The starting design was a 124-residue nanobody aimed at a Saprospirales protein containing a type IV toxin-antitoxin AbiEi family antitoxin domain. All structures and binding outcomes here came from computational prediction, not from experiment.

Target sequence: MKNLSNIAQLFERNSGIIGVKTLLENGVPYYHIKGLLADGVIVRLRRGVYKWAAKETDEMAEVARIVPKGVFCLLSAAFYFRLTTTVPGRHHLAIPDDRKVVLPDYPPIQLYFWNETPYSLGVATAELTGGSIKIYDLEKTVCDIIRHRNKIGFEVLKEILKNYLDRKDRNLNRLHFYAKQLNIFNKVDEFLNILL

Starting nanobody: QVKLEESGGGLVQAGGSLRLSCAASERTDNYLGWAWFRQAPGAEREFVAVIRWYSGSTYYADSVKGRFTISRDNAKVTVYLQMNNLKREDTAVYFCAVPYGGSNLRSPDGKHYWGQGTQVTVSS

Numbering is sequential along each chain, with no antibody scheme applied. Every target residue discussed lies between K162 and L196, and all lower numbers belong to the nanobody.

The nanobody sat against helices and loops near the target's C-terminus. In CDR1, the N30 backbone hydrogen-bonded to R170, and L32 rested against L165 and L172. In CDR2, R52 bonded to N193 and S55 to D189, while Y54 lay among L172, N173, H176 and F185, bonding to N173. In CDR3, the G102 backbone bonded to D166, and N104 leaned on L196. Each variant was built on and compared with the best design so far, called the reference.

## Variant 1: positions 29 and 32

D29S and L32W together were predicted to weaken binding sharply. D29 had only grazed the target's L172 and N173, whereas L32 had nestled against L165 and L172. The variant could not be placed on the target reliably, so its contacts are unknown. Tryptophan may have been too bulky for a spot that fitted leucine, though D29S could also have contributed. Neither mutation was kept.

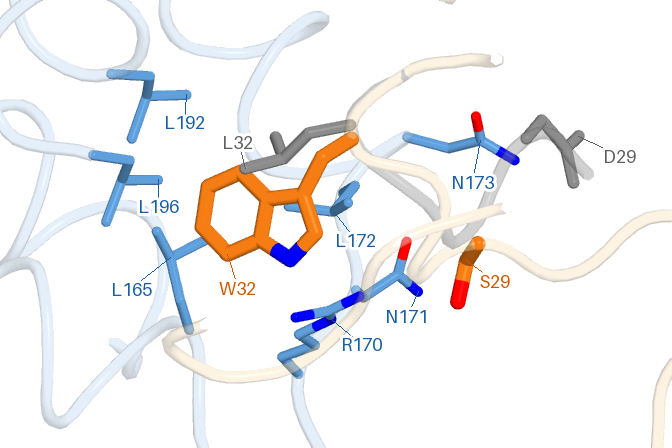
L32W and D29S laid onto the earlier design's pose near target L165, L172 and N173, with old side chains gray, new ones orange and target residues blue. Only one of the repeated predictions is pictured each time, with dashes for its possible hydrogen bonds; the discussion ignores those that don't recur across predictions.

## Variant 2: positions 54 and 102

With Y54F and G102A, the modelled interface improved greatly. Y54 had been hydrogen-bonded to the target's N173. Lacking the hydroxyl, F54 sat instead among L175, H176, F185, V188, D189 and L192, a largely hydrophobic pocket that plausibly suits a plain aromatic ring. A102 kept the backbone bond to D166 and added contact with K162 and L165. Nearby, the nanobody's W53 settled against L172. The credit could not be divided, and both mutations entered the new reference.

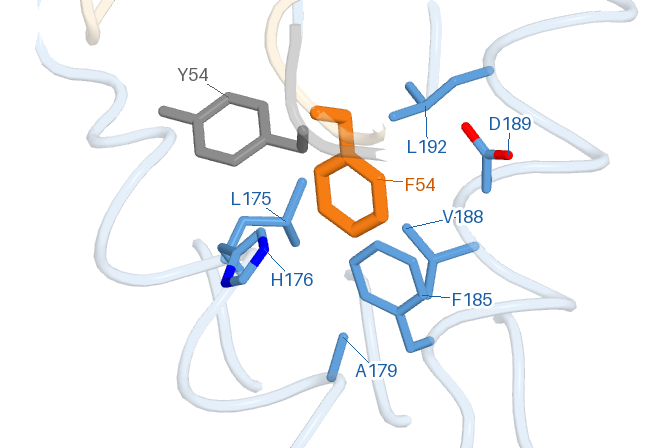
Y54F with target L175, H176, F185, V188 and L192.

## Variant 3: positions 52 and 100

The variant carrying R52E and Y100Q underperformed badly in silico and was dropped. R52 had hydrogen-bonded to the target's N193, and the Y100 backbone to R170. No dependable binding mode emerged after the change. Glutamate put a negative charge in the vicinity of the target's D189, which may have been repulsive, and losing the tyrosine ring may have unsettled CDR3.

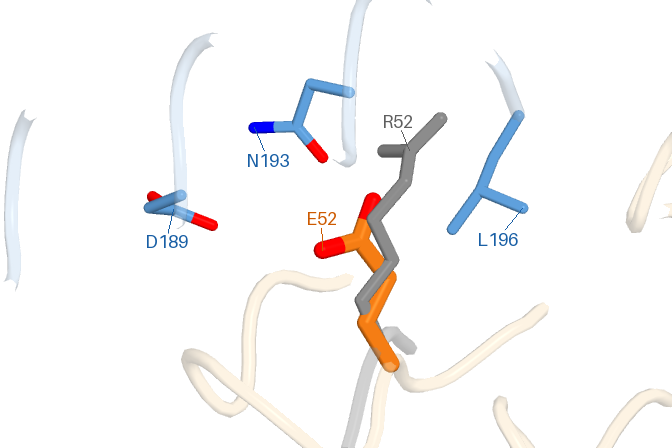
R52E with target D189, N193 and L196.

## Variant 4: positions 31 and 101

Combining Y31I with G101N was computed to be strongly unfavorable. Both original residues had only brushed the target, as did their replacements. Their neighbors, however, lost hydrogen bonds: N30 to the backbones of target R170 and L172, and Y100 to R170. N30 made a different bond to R170 instead. Glycine can adopt backbone angles that other residues resist, so replacing it may have distorted the loop. The reference stayed.

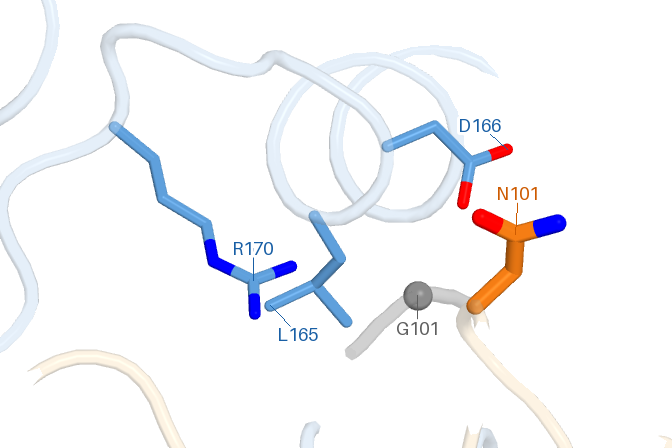
G101N with target L165, D166 and R170.

## Variant 5: positions 29, 100, 101 and 106

D29G, Y100F, G101P and R106S yielded a design predicted to bind far more weakly, with no credible placement on the target. In the reference, D29 had bonded to the target's N173 and the Y100 backbone to R170, while G101 and R106 made only glancing contact. Rigid proline in place of flexible glycine was a plausible culprit, but any of the four could have mattered. All were discarded.

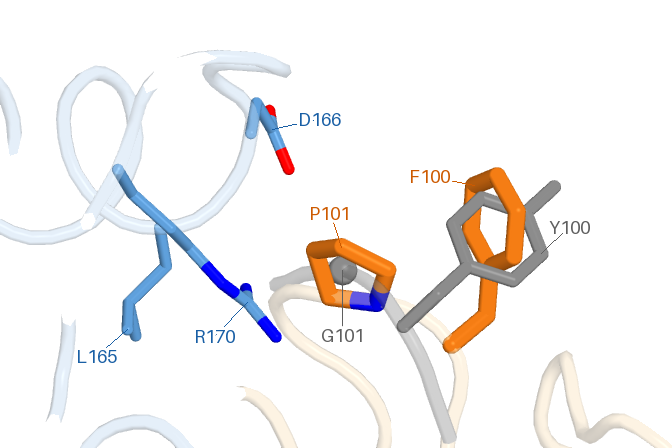
G101P and Y100F with target L165, D166 and R170.

## Variant 6: positions 59 and 105

Y59R plus L105I outperformed the reference in silico. Position 59 had no persistent target contact before or after, and isoleucine at 105 leaned on L196 just as leucine had, so the direct contacts did not explain the gain. Elsewhere, N30 closed in on the target's L172 and W53 on L192, while R52 traded its bond with N193 for one with the L196 backbone. This became the reference.

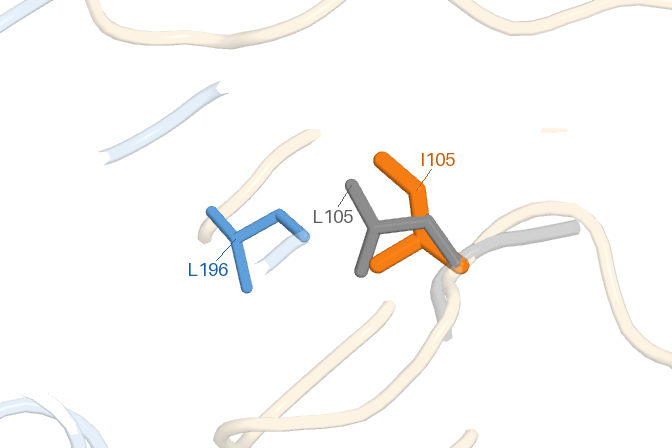
L105I beside target L196.

## Variant 7: positions 52, 99, 102 and 105

The modelled interface deteriorated under R52L, P99S, A102G and I105L. Leucine at 52 replaced a hydrogen bond to the target's L196 with nonpolar contact. G102 still bonded to D166 but no longer pressed against K162 and L165. S99 just reached R170, and position 105 stayed on L196. W53 also left L192, and F54 lost a backbone bond to H176. These small losses may have added up, and the set was rejected.

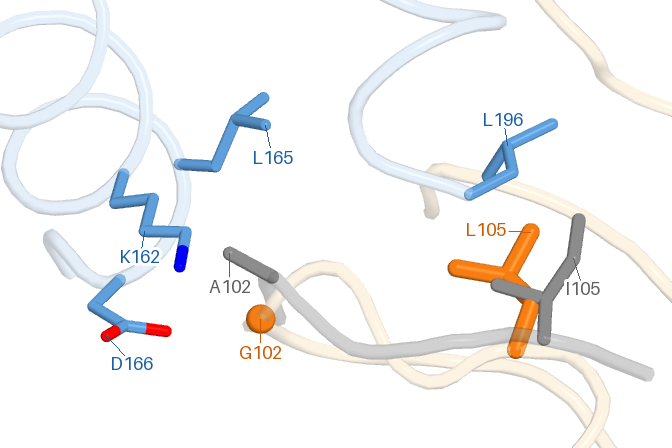
A102G and I105L with target K162, L165, D166 and L196.

## Variant 8: positions 101 and 104

A large drop in predicted binding followed G101R and N104S, so the reference held. Arginine might have paired with the target's acidic D166, but it only skimmed that residue. S104, like the asparagine before it, stayed at the fringe near L196. Farther off, W53 lost L192, and F54 lost both its contact with A179 and its bond to H176. The result again suggested that position 101 has trouble accommodating a side chain.

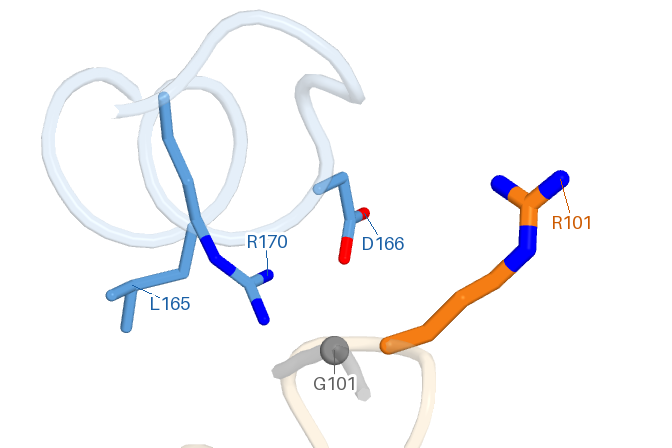
G101R with target L165, D166 and R170.

## Variant 9: positions 52, 102, 105 and 112

R52G, A102G, I105L and H112Y were computed to be highly unfavorable as a group, and none was adopted. The mutations removed the arginine that bonded to the target's L196 backbone and the methyl group that met K162 and L165. I105 had also contacted L196, while H112 had no lasting partner. Two new glycines may have loosened the loops, but the predicted complex was too uncertain to tell.

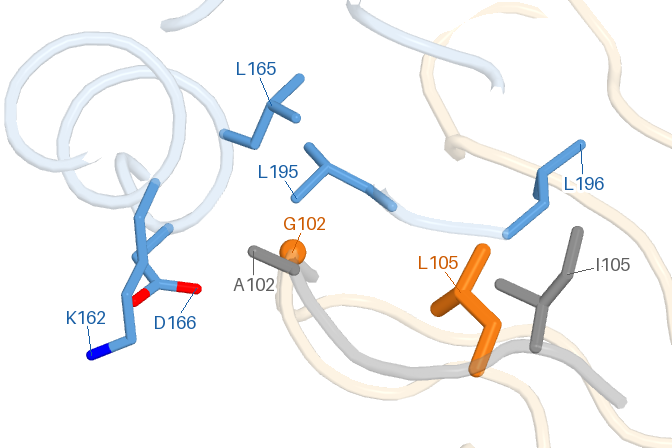
A102G and I105L with target K162, L165, D166, L195 and L196.

## Variant 10: positions 31 and 102

Y31Q with A102G left predicted binding about the same. Glutamine at 31 brushed the target's L172, as tyrosine had. G102 gave up the alanine's nonpolar contacts but kept the D166 bond and added a backbone bond to L165. The nanobody's K111 lost a salt bridge to D166, while R52 regained N193. The alanine therefore seemed dispensable here, unless Y31Q masked its loss. The reference was unchanged.

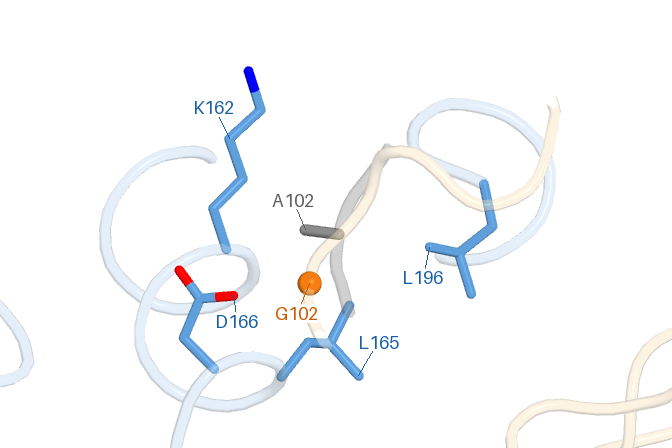
A102G with target K162, L165 and D166.

## Variant 11: positions 52, 57, 99 and 105

R52L, S57R, P99S and I105L were predicted to strengthen binding, and all four were carried forward. S57 had scarcely reached the target's N193. The longer, positively charged R57 formed a salt bridge with D189 and hydrogen-bonded to both the D189 backbone and N193. L52 exchanged the arginine's bond to L196 for hydrophobic contact with L192. L105 moved from L196 to L195, adding a backbone bond there, and S99 had no regular target contact.

Variant 7 had shared three of these mutations and underperformed. That points toward S57R as the useful ingredient, although the two variants also differed at position 102.

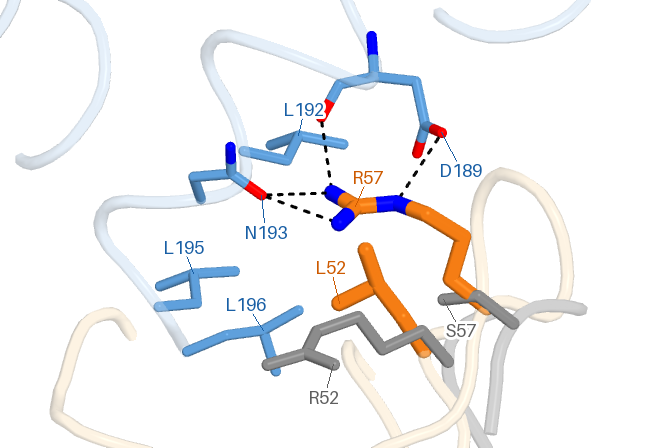
S57R and R52L with target D189, L192, N193, L195 and L196.

## Variant 12: positions 52 and 104

In silico, L52I and N104D made no appreciable difference and were not retained. I52 lost the leucine's contact with the target's L192 and only grazed L196, while position 104 remained peripheral. R57 lost its bond to N193, but R59 gained one to that residue's backbone. This edge of the interface appeared able to swap one contact for another.

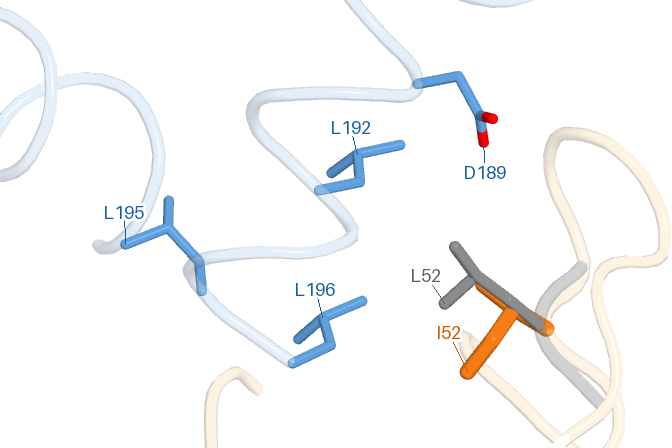
L52I with target D189, L192, L195 and L196.

## Variant 13: positions 33 and 109

After G33A and D109N, the nanobody was expected to bind much more weakly. Neither position engaged the target consistently in either design, so any effect was probably indirect. L32 lost contact with the target's R170 and L195, and W53 with L172. An added methyl group next to L32, or the lost charge at 109, may have reshaped the loops. Both mutations were set aside.

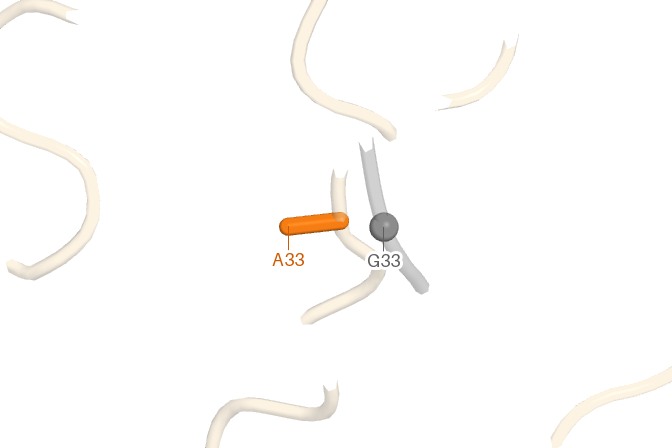
G33A, with no target residue close enough to be drawn.

## Variant 14: positions 57 and 101

R57K paired with G101D underperformed in silico, leaving the reference in place. Lysine preserved the salt bridge to the target's D189 but not the hydrogen bonds to its backbone and to N193, consistent with arginine's broader head group reaching more partners. D101 lost the glycine's light contacts with L165, D166 and R170, perhaps partly through repulsion from D166. Either mutation could account for the decline.

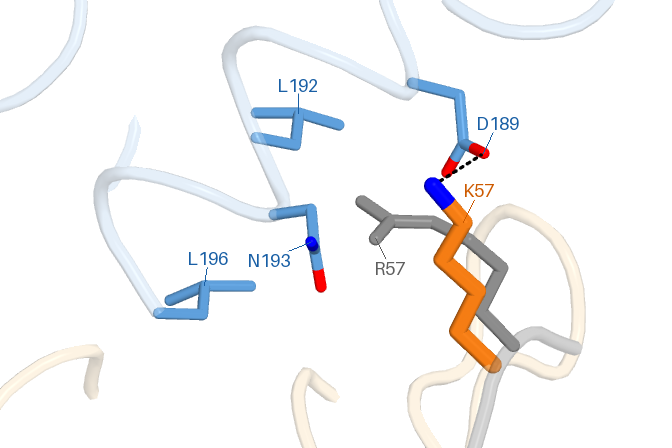
R57K with target D189, L192 and N193.

## Variant 15: positions 57, 59, 105 and 111

The modelled interface deteriorated severely with R57W, R59I, L105M and K111E, and no trustworthy complex was obtained. R57 and K111 had formed salt bridges with the target's D189 and D166, while R59 had lain against L196 and L105 against L195. Removing three positive charges and adding a negative one probably suited those aspartates poorly. The variant was abandoned.

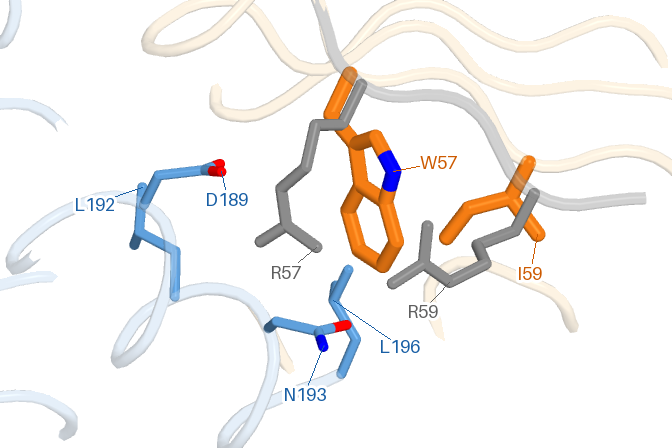
R57W and R59I with target D189, L192, N193 and L196.

## Variant 16: positions 52 and 54

L52I and F54D were predicted to weaken binding drastically, and were rejected. L52 had contacted the target's L192, and F54 had filled the pocket lined by L175, H176, A179, F185, V188 and L192. The variant found no convincing position on the target. Because L52I had been tolerated in variant 12, F54D was the likelier cause, putting a small charged group where a hydrophobic ring had been, next to acidic D189.

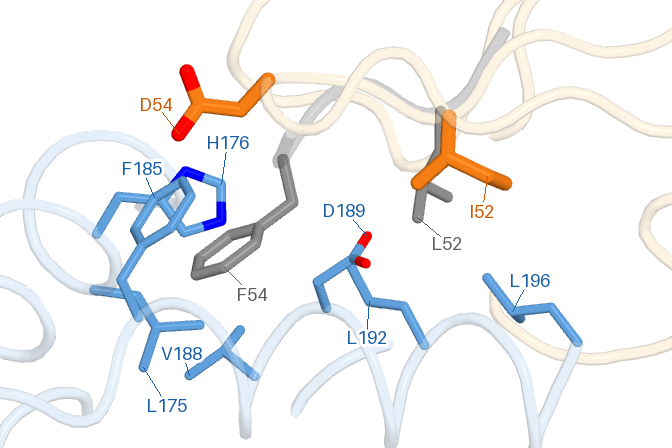
F54D and L52I with target L175, H176, F185, V188, D189 and L192.

## Variant 17: positions 30 and 57

N30G together with R57L was computed to be very unfavorable. G30 retained its backbone bond to the target's R170, but the asparagine's bonds to the R170 and L172 backbones disappeared. L57 touched N193 yet could offer D189 neither a charge nor a side-chain hydrogen bond. Two polar anchors went at once, which probably explains the loss, and neither mutation was kept.

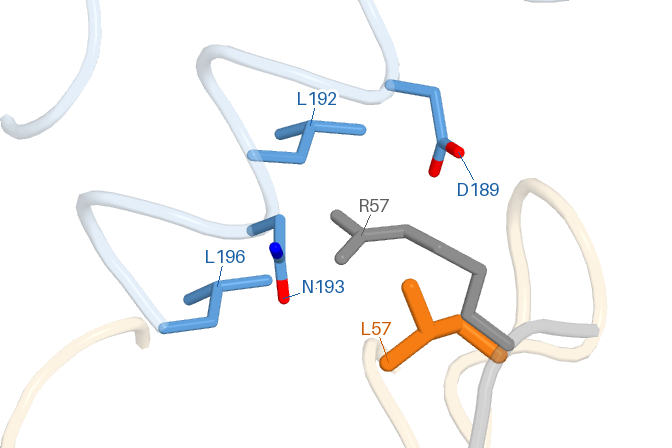
R57L with target D189, L192 and N193.

## What the predictions favor

The best design overall was variant 11, which differed from the start by R52L, Y54F, S57R, Y59R, P99S and G102A. It was predicted to bind far more tightly than the start, with a confidently modelled interface.

Final nanobody: QVKLEESGGGLVQAGGSLRLSCAASERTDNYLGWAWFRQAPGAEREFVAVILWFSGRTRYADSVKGRFTISRDNAKVTVYLQMNNLKREDTAVYFCAVSYGASNLRSPDGKHYWGQGTQVTVSS

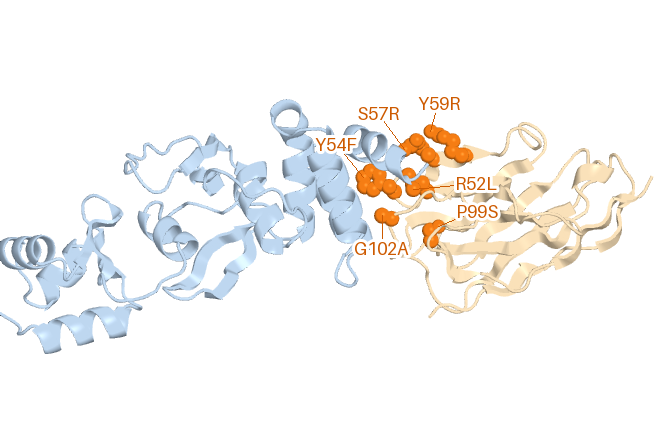
The whole final complex, with the target pale blue, the nanobody pale orange and side chains that differ from the start as orange spheres.

Since mutations always came in groups, the preferences at individual positions are inferences. The predictions favor a hydrophobic core, with phenylalanine at nanobody position 54 in the pocket around the target's L175, F185, V188 and L192. W53, L32 and L52 cover the neighboring target leucines, while L105, R59 and R106 meet the terminal L195 and L196.

Around that core, they favor positive charges facing the target's aspartates: arginine at 57 for D189 and N193, and lysine at 111 for D166. Hydrogen bonds complete the rim, from N30 to R170 and L172, from S55 to D189, and from the backbones at 100 and 102 to R170 and D166. Either alanine or glycine appears workable at 102.

The predictions argue against acidic residues at 52, 54 or 111, tryptophan at 32, and nonpolar replacements for R57. They also favor leaving the glycines at 33 and 101 alone: although these made little or no target contact, every variant that replaced one was predicted to bind more weakly.